Nanobody variants against Desulfovibrio hemerythrin

The target is hemerythrin from Desulfovibrio, possibly a single domain of the full protein.

Target sequence: MPMLEWNESLSINFTEIDDQHKELITMINVLYDMMISNNNSDQDVLNIISDLHTYILEHFGAEVRIMKKYDYPETPAHINEHKEFIAKVNEVENLCNNGAANTSMEILNYLSTWLVQHINDTDKRLGMFIHSQSAN

Starting nanobody, numbered straight through from its first residue: EVQLVESGGGLVQAGGSLRLSCAASGFTVSNDISYWYRQAPGKEREWVAAIFSGDYTSYADSVKGRFTISRDNSKNTVYLQMNSLKPEDTAVYYCNVLRRLGPVGAERYWGQGTQVTVSS

Folding the sequences together gives this model.
Amino acid sequence: MPMLEWNESLSINFTEIDDQHKELITMINVLYDMMISNNNSDQDVLNIISDLHTYILEHFGAEVRIMKKYDYPETPAHINEHKEFIAKVNEVENLCNNGAANTSMEILNYLSTWLVQHINDTDKRLGMFIHSQSAN
Amino acid sequence: EVQLVESGGGLVQAGGSLRLSCAASGFTVSNDISYWYRQAPGKEREWVAAIFSGDYTSYADSVKGRFTISRDNSKNTVYLQMNSLKPEDTAVYYCNVLRRLGPVGAERYWGQGTQVTVSS
Repeated sequence: MPMLEWNESLSINFTEIDDQHKELITMINVLYDMMISNNNSDQDVLNIISDLHTYILEHFGAEVRIMKKYDYPETPAHINEHKEFIAKVNEVENLCNNGAANTSMEILNYLSTWLVQHINDTDKRLGMFIHSQSAN
Repeated sequence: EVQLVESGGGLVQAGGSLRLSCAASGFTVSNDISYWYRQAPGKEREWVAAIFSGDYTSYADSVKGRFTISRDNSKNTVYLQMNSLKPEDTAVYYCNVLRRLGPVGAERYWGQGTQVTVSS
């Protein structure tokens, strides 16, 4: 059973971003499966965390490009949420790379909870703004 | 200079097989996420398969069990083995790599594409 499931309530009605959110969910589920299986090395976990970090950077970059394209008024606040999350992901990856801590279910729960909240609130407001511009 | 060059496309009868190659230069694919995408005429580009930096793989439902993505780090090349091909698989196939450039930067690179045509 996956930790997160995509459903249409998570859609912001913007295909590029919805597809990226689906991929982020997939990566979180892979990491979850690795943690519960006990068949994985510390390096395997580190590799998935690094991949997640890389994808988050690209995904937030895509959101910034879209916010600038549509002249979205809440761009500064949206970017600040991104910066806070990137800082946390950087912290987690650095700890894992330095052997200070193994990835825990607390970290995974934080990442998954943050992602769902960001999609359902902050990204949904972006999606609604974009569609209000298209209707006008 | 970063380049991705796809090859191995062509015309094949339904039920046949092809192997696509994506040769990378200017960077090493072993530490990046690599993808295959495809675009059929008149349709949006769609994701097909991914191979992560740790060699874990993921596939679109439409190709699971028929396609296999792999990587040969000694050749700096990503592959897509396509078996049991169907006319619906007809598309231009694109290689794509997502590369981290630092703690806050990432960049996605695309190849030029290679045509796959599956005849009935």

Every structure and every statement about binding below comes from computational prediction, not from measurement.

1. The first variant was Y56F/R100L. The binder's Y56, in CDR2, made only slight contact with the target's I48. R100, in CDR3, did much more: it hydrogen-bonded to S50 and H53, packed against H53, T54 and L57, and formed a salt bridge with E93. Once Y56F/R100L was made, the binder was predicted to grip the target more loosely than the starting design, which therefore stayed the running best. Neither new side chain was placed reliably, so their contacts are unknown. Leucine cannot replace arginine's charge or hydrogen bonds, which may explain the loss, though the pair was not separated here.

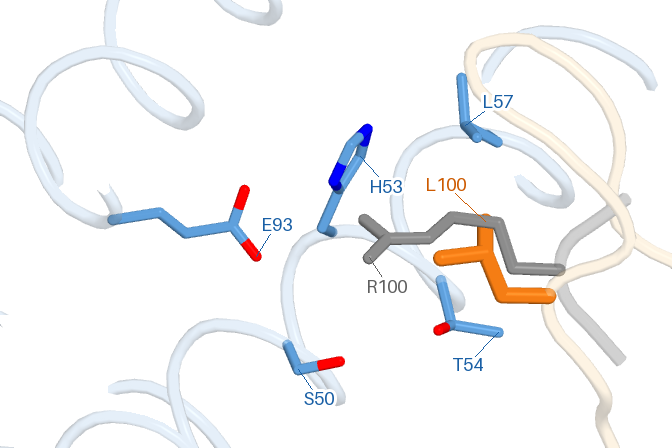
Close-up of R100L, with the old side chain in gray, the new one in orange and the target's S50, H53, T54, L57 and E93 in blue. The close-ups each come from a single predicted structure, whose polar contacts are dashed; a bond that most other predictions lack is treated as absent in the text.

2. Next came F52H/A106Y. F52, in CDR2, packed against the target's M27 and D51, while A106, in CDR3, packed against E58. With F52H/A106Y in this binder, predicted binding to the target went down, and the starting design was kept again. The model gave no trustworthy position for either new side chain. Histidine is smaller and more polar than phenylalanine, and tyrosine is far bulkier than alanine; either change could have disturbed the fit, and this variant cannot say which did.

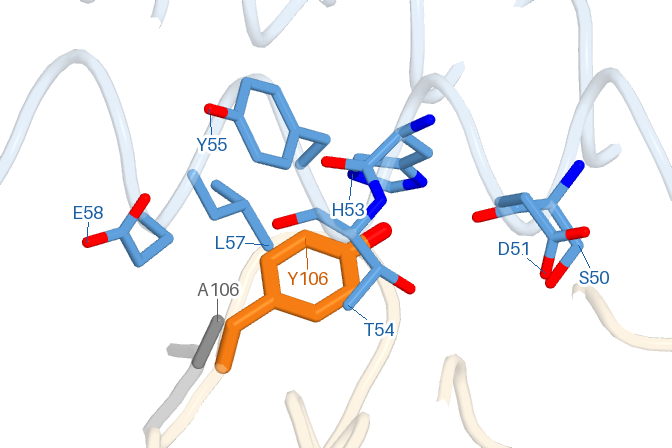
Close-up of A106Y laid onto the earlier design's pose, with the target's S50, D51, H53, T54, Y55, L57 and E58.

3. V104E was a single substitution in CDR3. V104 sat at the edge of the interface, lightly touching the target's L57 and I86. Grafting V104E onto the running best was predicted to improve its grip on the target, and E104 was carried forward. The contacts do not explain why. E104 still only grazed L57, and several interactions elsewhere disappeared: the hydrogen bond from the S53 side chain to the backbone of N47, and R100's hydrogen bond to H53 and salt bridge with E93.

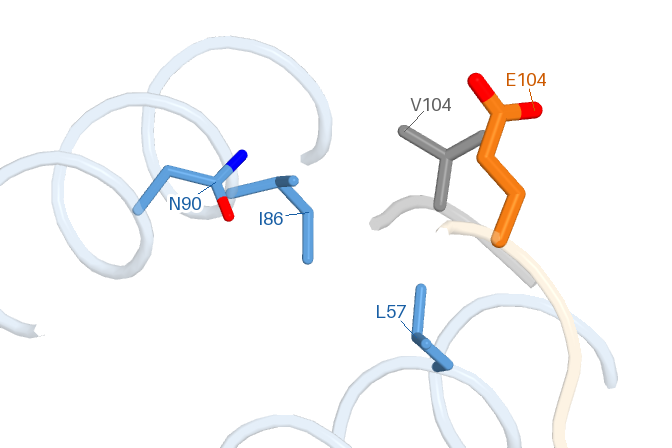
Close-up of V104E, with the target's L57, I86 and N90.

4. Y35R/R100Q paired a CDR1 substitution with one in CDR3. In the running best, Y35 packed against the target's E23 and hydrogen-bonded to it, and R100 packed against T54 and L57. A quick pass on Y35R/R100Q suggested that it would hurt binding, so neither substitution was kept. On contacts alone this is surprising. R35 formed a salt bridge with E23, packed against E23 and Y55, and hydrogen-bonded to Y55; Q100 kept the packing and added a hydrogen bond to T54; A106 regained its packing on E58. One possible cost is the loss of positive charge at position 100, but the contacts do not settle it.

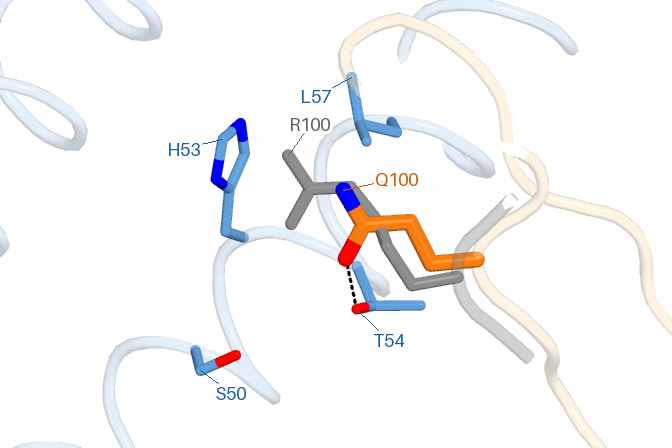
Close-up of R100Q, with the target's S50, H53, T54 and L57.

5. F52L tested CDR2 position 52 alone. F52 packed against the target's M27, V30, I48 and D51. The predicted interface with F52L was likely worse than that of the running best, which was left unchanged. L52 kept only the packing on I48. R100 recovered its hydrogen bond to H53 and its salt bridge with E93, and A106 packed on E58, but R108 no longer packed on E58. The simplest inference is that leucine, smaller than phenylalanine and without its flat ring, covers too little of this patch.

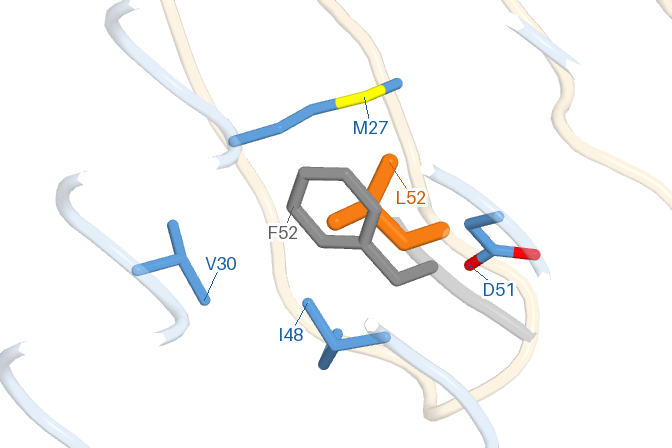
Close-up of F52L, with the target's M27, V30, I48 and D51.

6. Y35K/S58Y changed CDR1 and CDR2 together. Y35 packed against and hydrogen-bonded to the target's E23, while S58 made only slight contact with T26 and V30. Once Y35K/S58Y was made, the binder was predicted to grip the target far more tightly than the running best did, and both substitutions were carried forward. K35 formed a salt bridge with E23 and a hydrogen bond to Y55. Y58 packed on T26 and V30 and hydrogen-bonded to D33. I33 also gained packing on T54 and Y55, and A106 on E58. Tyrosine offers both a broad ring and a polar hydroxyl, which plausibly suits the mixed surface near position 58, but the gain belongs to the pair.

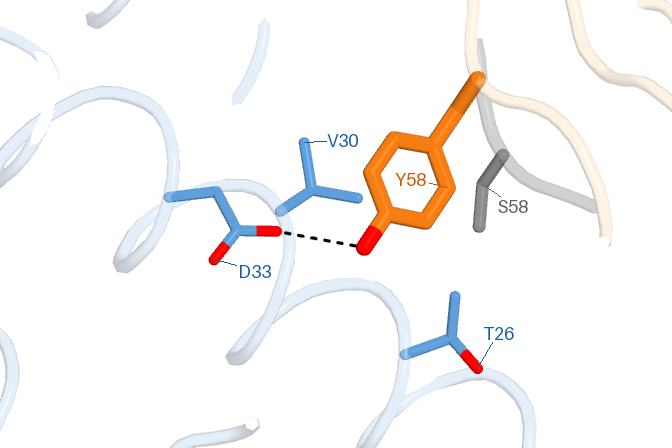
Close-up of S58Y, with the target's T26, V30 and D33.

7. E104R/R108V altered two CDR3 positions. E104 lightly touched the target's L57; R108 formed salt bridges with E23 and E58 and packed on E58. With E104R/R108V in this binder, predicted binding to the target went down sharply, and the running best stood. Neither replacement had a dependable modelled position. Valine carries no charge to pair with the two glutamates, a likely contributor, although the reversal of charge at position 104 may have mattered too.

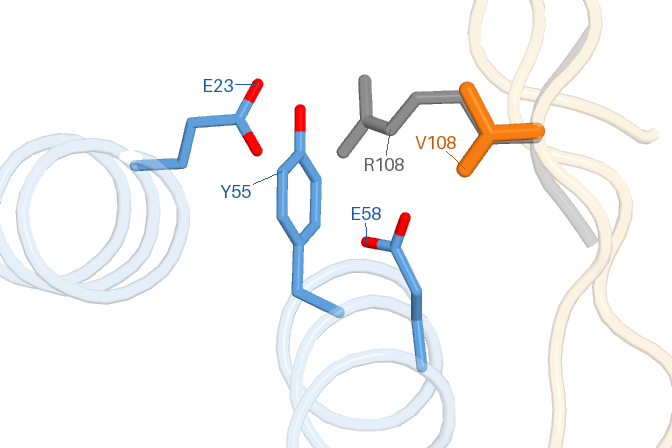
Close-up of R108V laid onto the earlier design's pose, with the target's E23, Y55 and E58.

8. Y56T/R108I touched CDR2 and CDR3. Y56 now packed on the target's V30, M34 and I48, and R108 held its salt bridges with E23 and E58. Grafting Y56T/R108I onto the running best was predicted to loosen its grip on the target severely, so the variant was set aside. The positions of T56 and I108 were too uncertain to read contacts from. Threonine lacks the ring that covered three residues and isoleucine lacks arginine's charge; both losses are plausible causes, and the pair leaves them tangled.

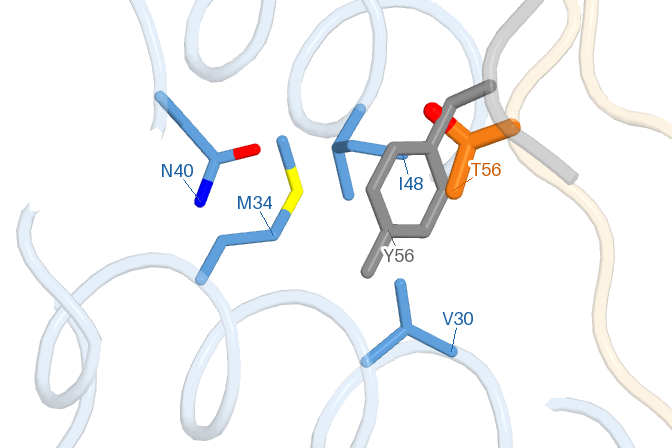
Close-up of Y56T, with the target's V30, M34, N40 and I48.

9. F52Y returned to CDR2 position 52, where F52 packed on the target's M27, V30, I48 and D51. A quick pass on F52Y suggested that it was binding-neutral, with predicted affinity about the same, and F52 remained in the running best. Y52 packed on the same four residues. Keeping the aromatic ring was probably enough to preserve the fit, with the added hydroxyl making little difference here.

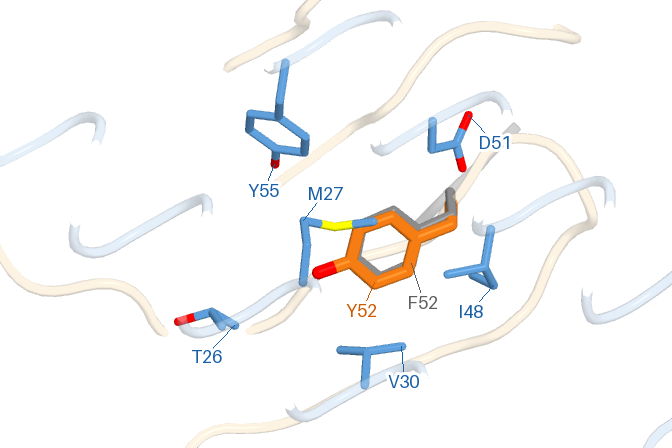
Close-up of F52Y, with the target's T26, M27, V30, I48, D51 and Y55.

10. R108I was made alone. R108, in CDR3, formed salt bridges with the target's E23 and E58 and packed on E58. The predicted interface with R108I was likely far worse than that of the running best, and R108 was retained. I108 could not be placed with confidence. With no second substitution to share the blame, the result supports the inference that a positive charge facing two glutamates is important at this position.

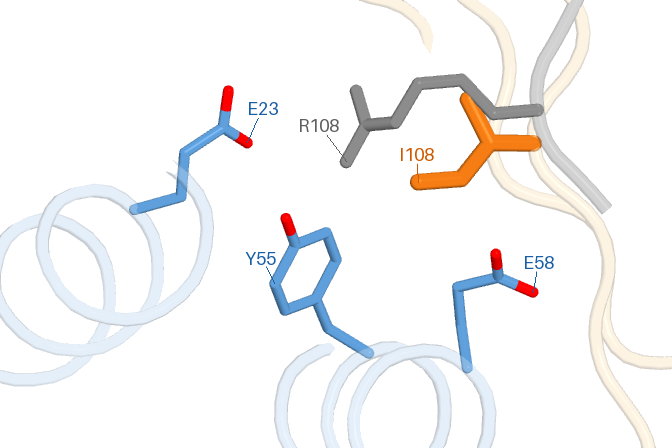
Close-up of R108I, with the target's E23, Y55 and E58.

11. S53T/Y56F made two conservative changes in CDR2. S53 hydrogen-bonded to the target's D51 through both its backbone and its side chain, and Y56 packed on V30, M34 and I48. Once S53T/Y56F was made, the binder was predicted to grip the target about as tightly as the running best did, which was left as it was. T53 kept both hydrogen bonds and added packing on D51; F56 kept all its packing. The framework residue E44 also gained a salt bridge with K22. Threonine retains serine's hydroxyl and phenylalanine retains tyrosine's ring, which fits the small effect.

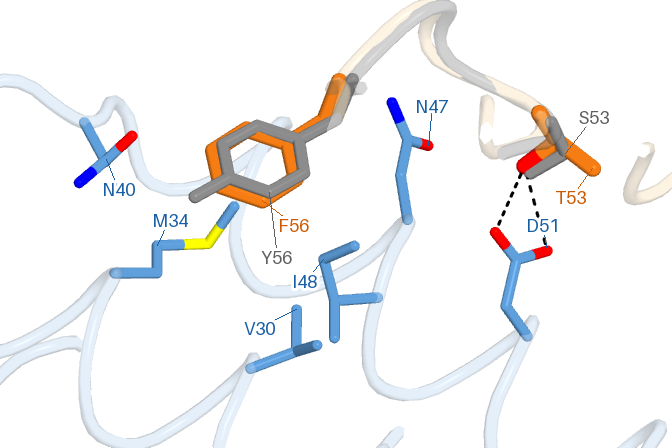
Close-up of S53T/Y56F, with the target's V30, M34, N40, N47, I48 and D51.

12. S53G/L98I combined CDR2 and CDR3. S53 made its two hydrogen bonds to the target's D51, and L98 packed on T54, Y55 and E58. With S53G/L98I in this binder, predicted binding to the target went down by a large margin, and neither change was adopted. The new residues lacked a reliable modelled arrangement. Glycine has no side chain with which to hydrogen-bond to D51, a reasonable suspect, but L98I was never tested separately.

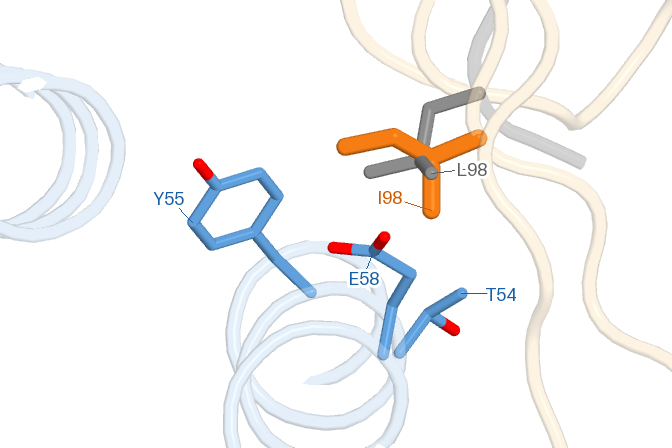
Close-up of L98I, with the target's T54, Y55 and E58.

13. Y58F/G105Q paired CDR2 with CDR3. Y58 packed on the target's T26 and V30 and hydrogen-bonded to D33; G105 lightly touched L57. Grafting Y58F/G105Q onto the running best was predicted to loosen its grip on the target greatly, so Y58 and G105 stayed. F58 kept the packing but lost the hydrogen bond to D33, while Q105 still only brushed L57. R100 gained hydrogen bonds to S50 and H53 and packing on H53, but I33 lost T54 and Y55, and K35 lost its hydrogen bond to Y55. The missing hydroxyl at position 58 may be part of the cause, without being proven as all of it.

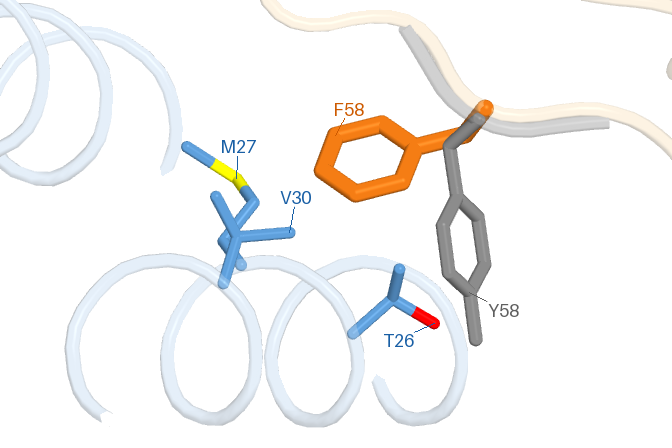
Close-up of Y58F, with the old binder laid onto the new pose and the target's T26, M27 and V30.

14. I33H was a single CDR1 substitution. I33 packed on the target's D51, T54 and Y55. A quick pass on I33H suggested that it would hurt binding, and I33 was kept. H33 gained a hydrogen bond to Y55 and still packed there, but its contacts with D51 and T54 were gone. The new polar interaction probably did not repay the lost packing of a greasy side chain.

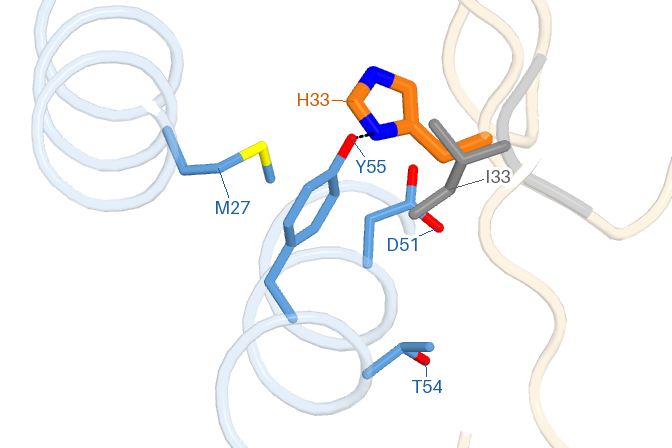
Close-up of I33H, with the target's M27, D51, T54 and Y55.

15. R100I tested CDR3 position 100 alone. In the running best, R100 hydrogen-bonded to the target's T54 and packed on T54 and L57. The predicted interface with R100I was likely far worse than that of the running best, so R100 remained. I100 packed only on T54, and I33 lost its packing there, despite a new salt bridge between E44 and K22. Isoleucine is shorter and uncharged, and it cannot make the hydrogen bond, which plausibly accounts for much of the loss.

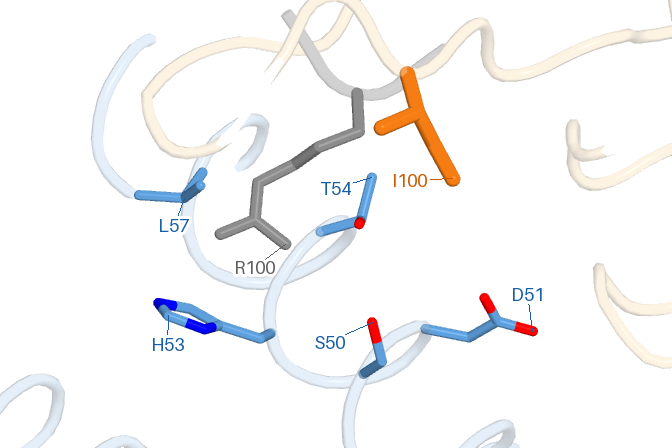
Close-up of R100I, with the target's S50, D51, H53, T54 and L57.

16. K35S/F52Y combined CDR1 and CDR2. K35 formed a salt bridge with the target's E23 and a hydrogen bond to Y55, while F52 packed on M27, V30, I48 and D51. Once K35S/F52Y was made, the binder was predicted to grip the target more tightly than the running best did, and both substitutions were adopted. S35 barely reached Y55, yet Y52 added packing on Y55 and the framework residue W47 packed on T26. F52Y alone had been neutral, so the gain probably depends on K35S, by itself or in combination. A smaller residue at position 35 may leave room for its neighbours.

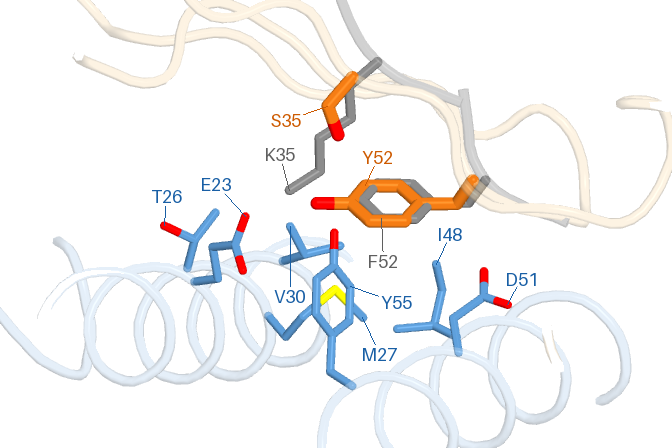
Close-up of K35S/F52Y, with the target's E23, T26, M27, V30, I48, D51 and Y55.

The sixteenth variant was the best design overall, predicted to bind far better than the start, from which it differs by Y35S, F52Y, S58Y and V104E: EVQLVESGGGLVQAGGSLRLSCAASGFTVSNDISSWYRQAPGKEREWVAAIYSGDYTYYADSVKGRFTISRDNSKNTVYLQMNSLKPEDTAVYYCNVLRRLGPEGAERYWGQGTQVTVSS

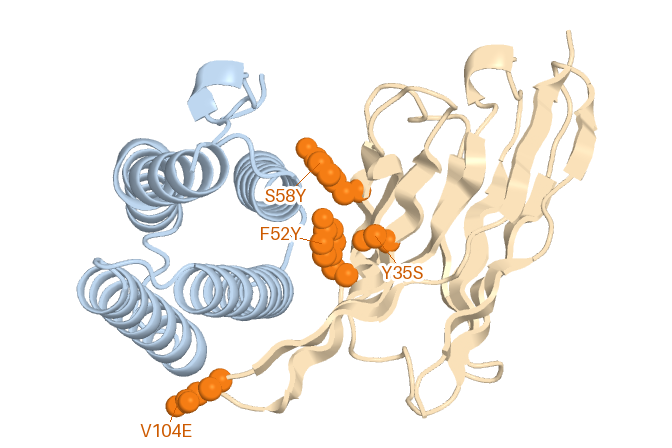
The whole final complex, with the target in pale blue, the binder in pale orange and the side chains that differ from the start as orange spheres.

What the predictions favor for this target is a binder that joins aromatic packing to well-placed polar and charged groups. In CDR2, position 52 calls for a large aromatic ring: phenylalanine and tyrosine were equivalent when exchanged alone, while leucine was worse. Position 56 also accommodates either aromatic residue in the later design; threonine is doubtful, having been tried only beside a damaging change. Tyrosine looks best at position 58, where it packs on T26 and V30 and reaches D33, though both tests there involved a second substitution. A small hydroxyl-bearing residue suits position 53, opposite D51, and glycine is a risk.

In CDR3, arginine is favored at positions 100 and 108. At 108 it faces E23 and E58, and uncharged replacements should be avoided. At 100, leucine, glutamine and isoleucine all fared worse, with isoleucine the clearest case because it was tested alone. L98 and A106 are sensible to keep, on weaker evidence. Glutamate at 104 helped for reasons the contacts do not show.

In CDR1, I33 should stay greasy rather than become histidine. Position 35 carries a caution: serine appeared in the best design despite giving up lysine's salt bridge with E23, so an added charge pair is not automatically a gain.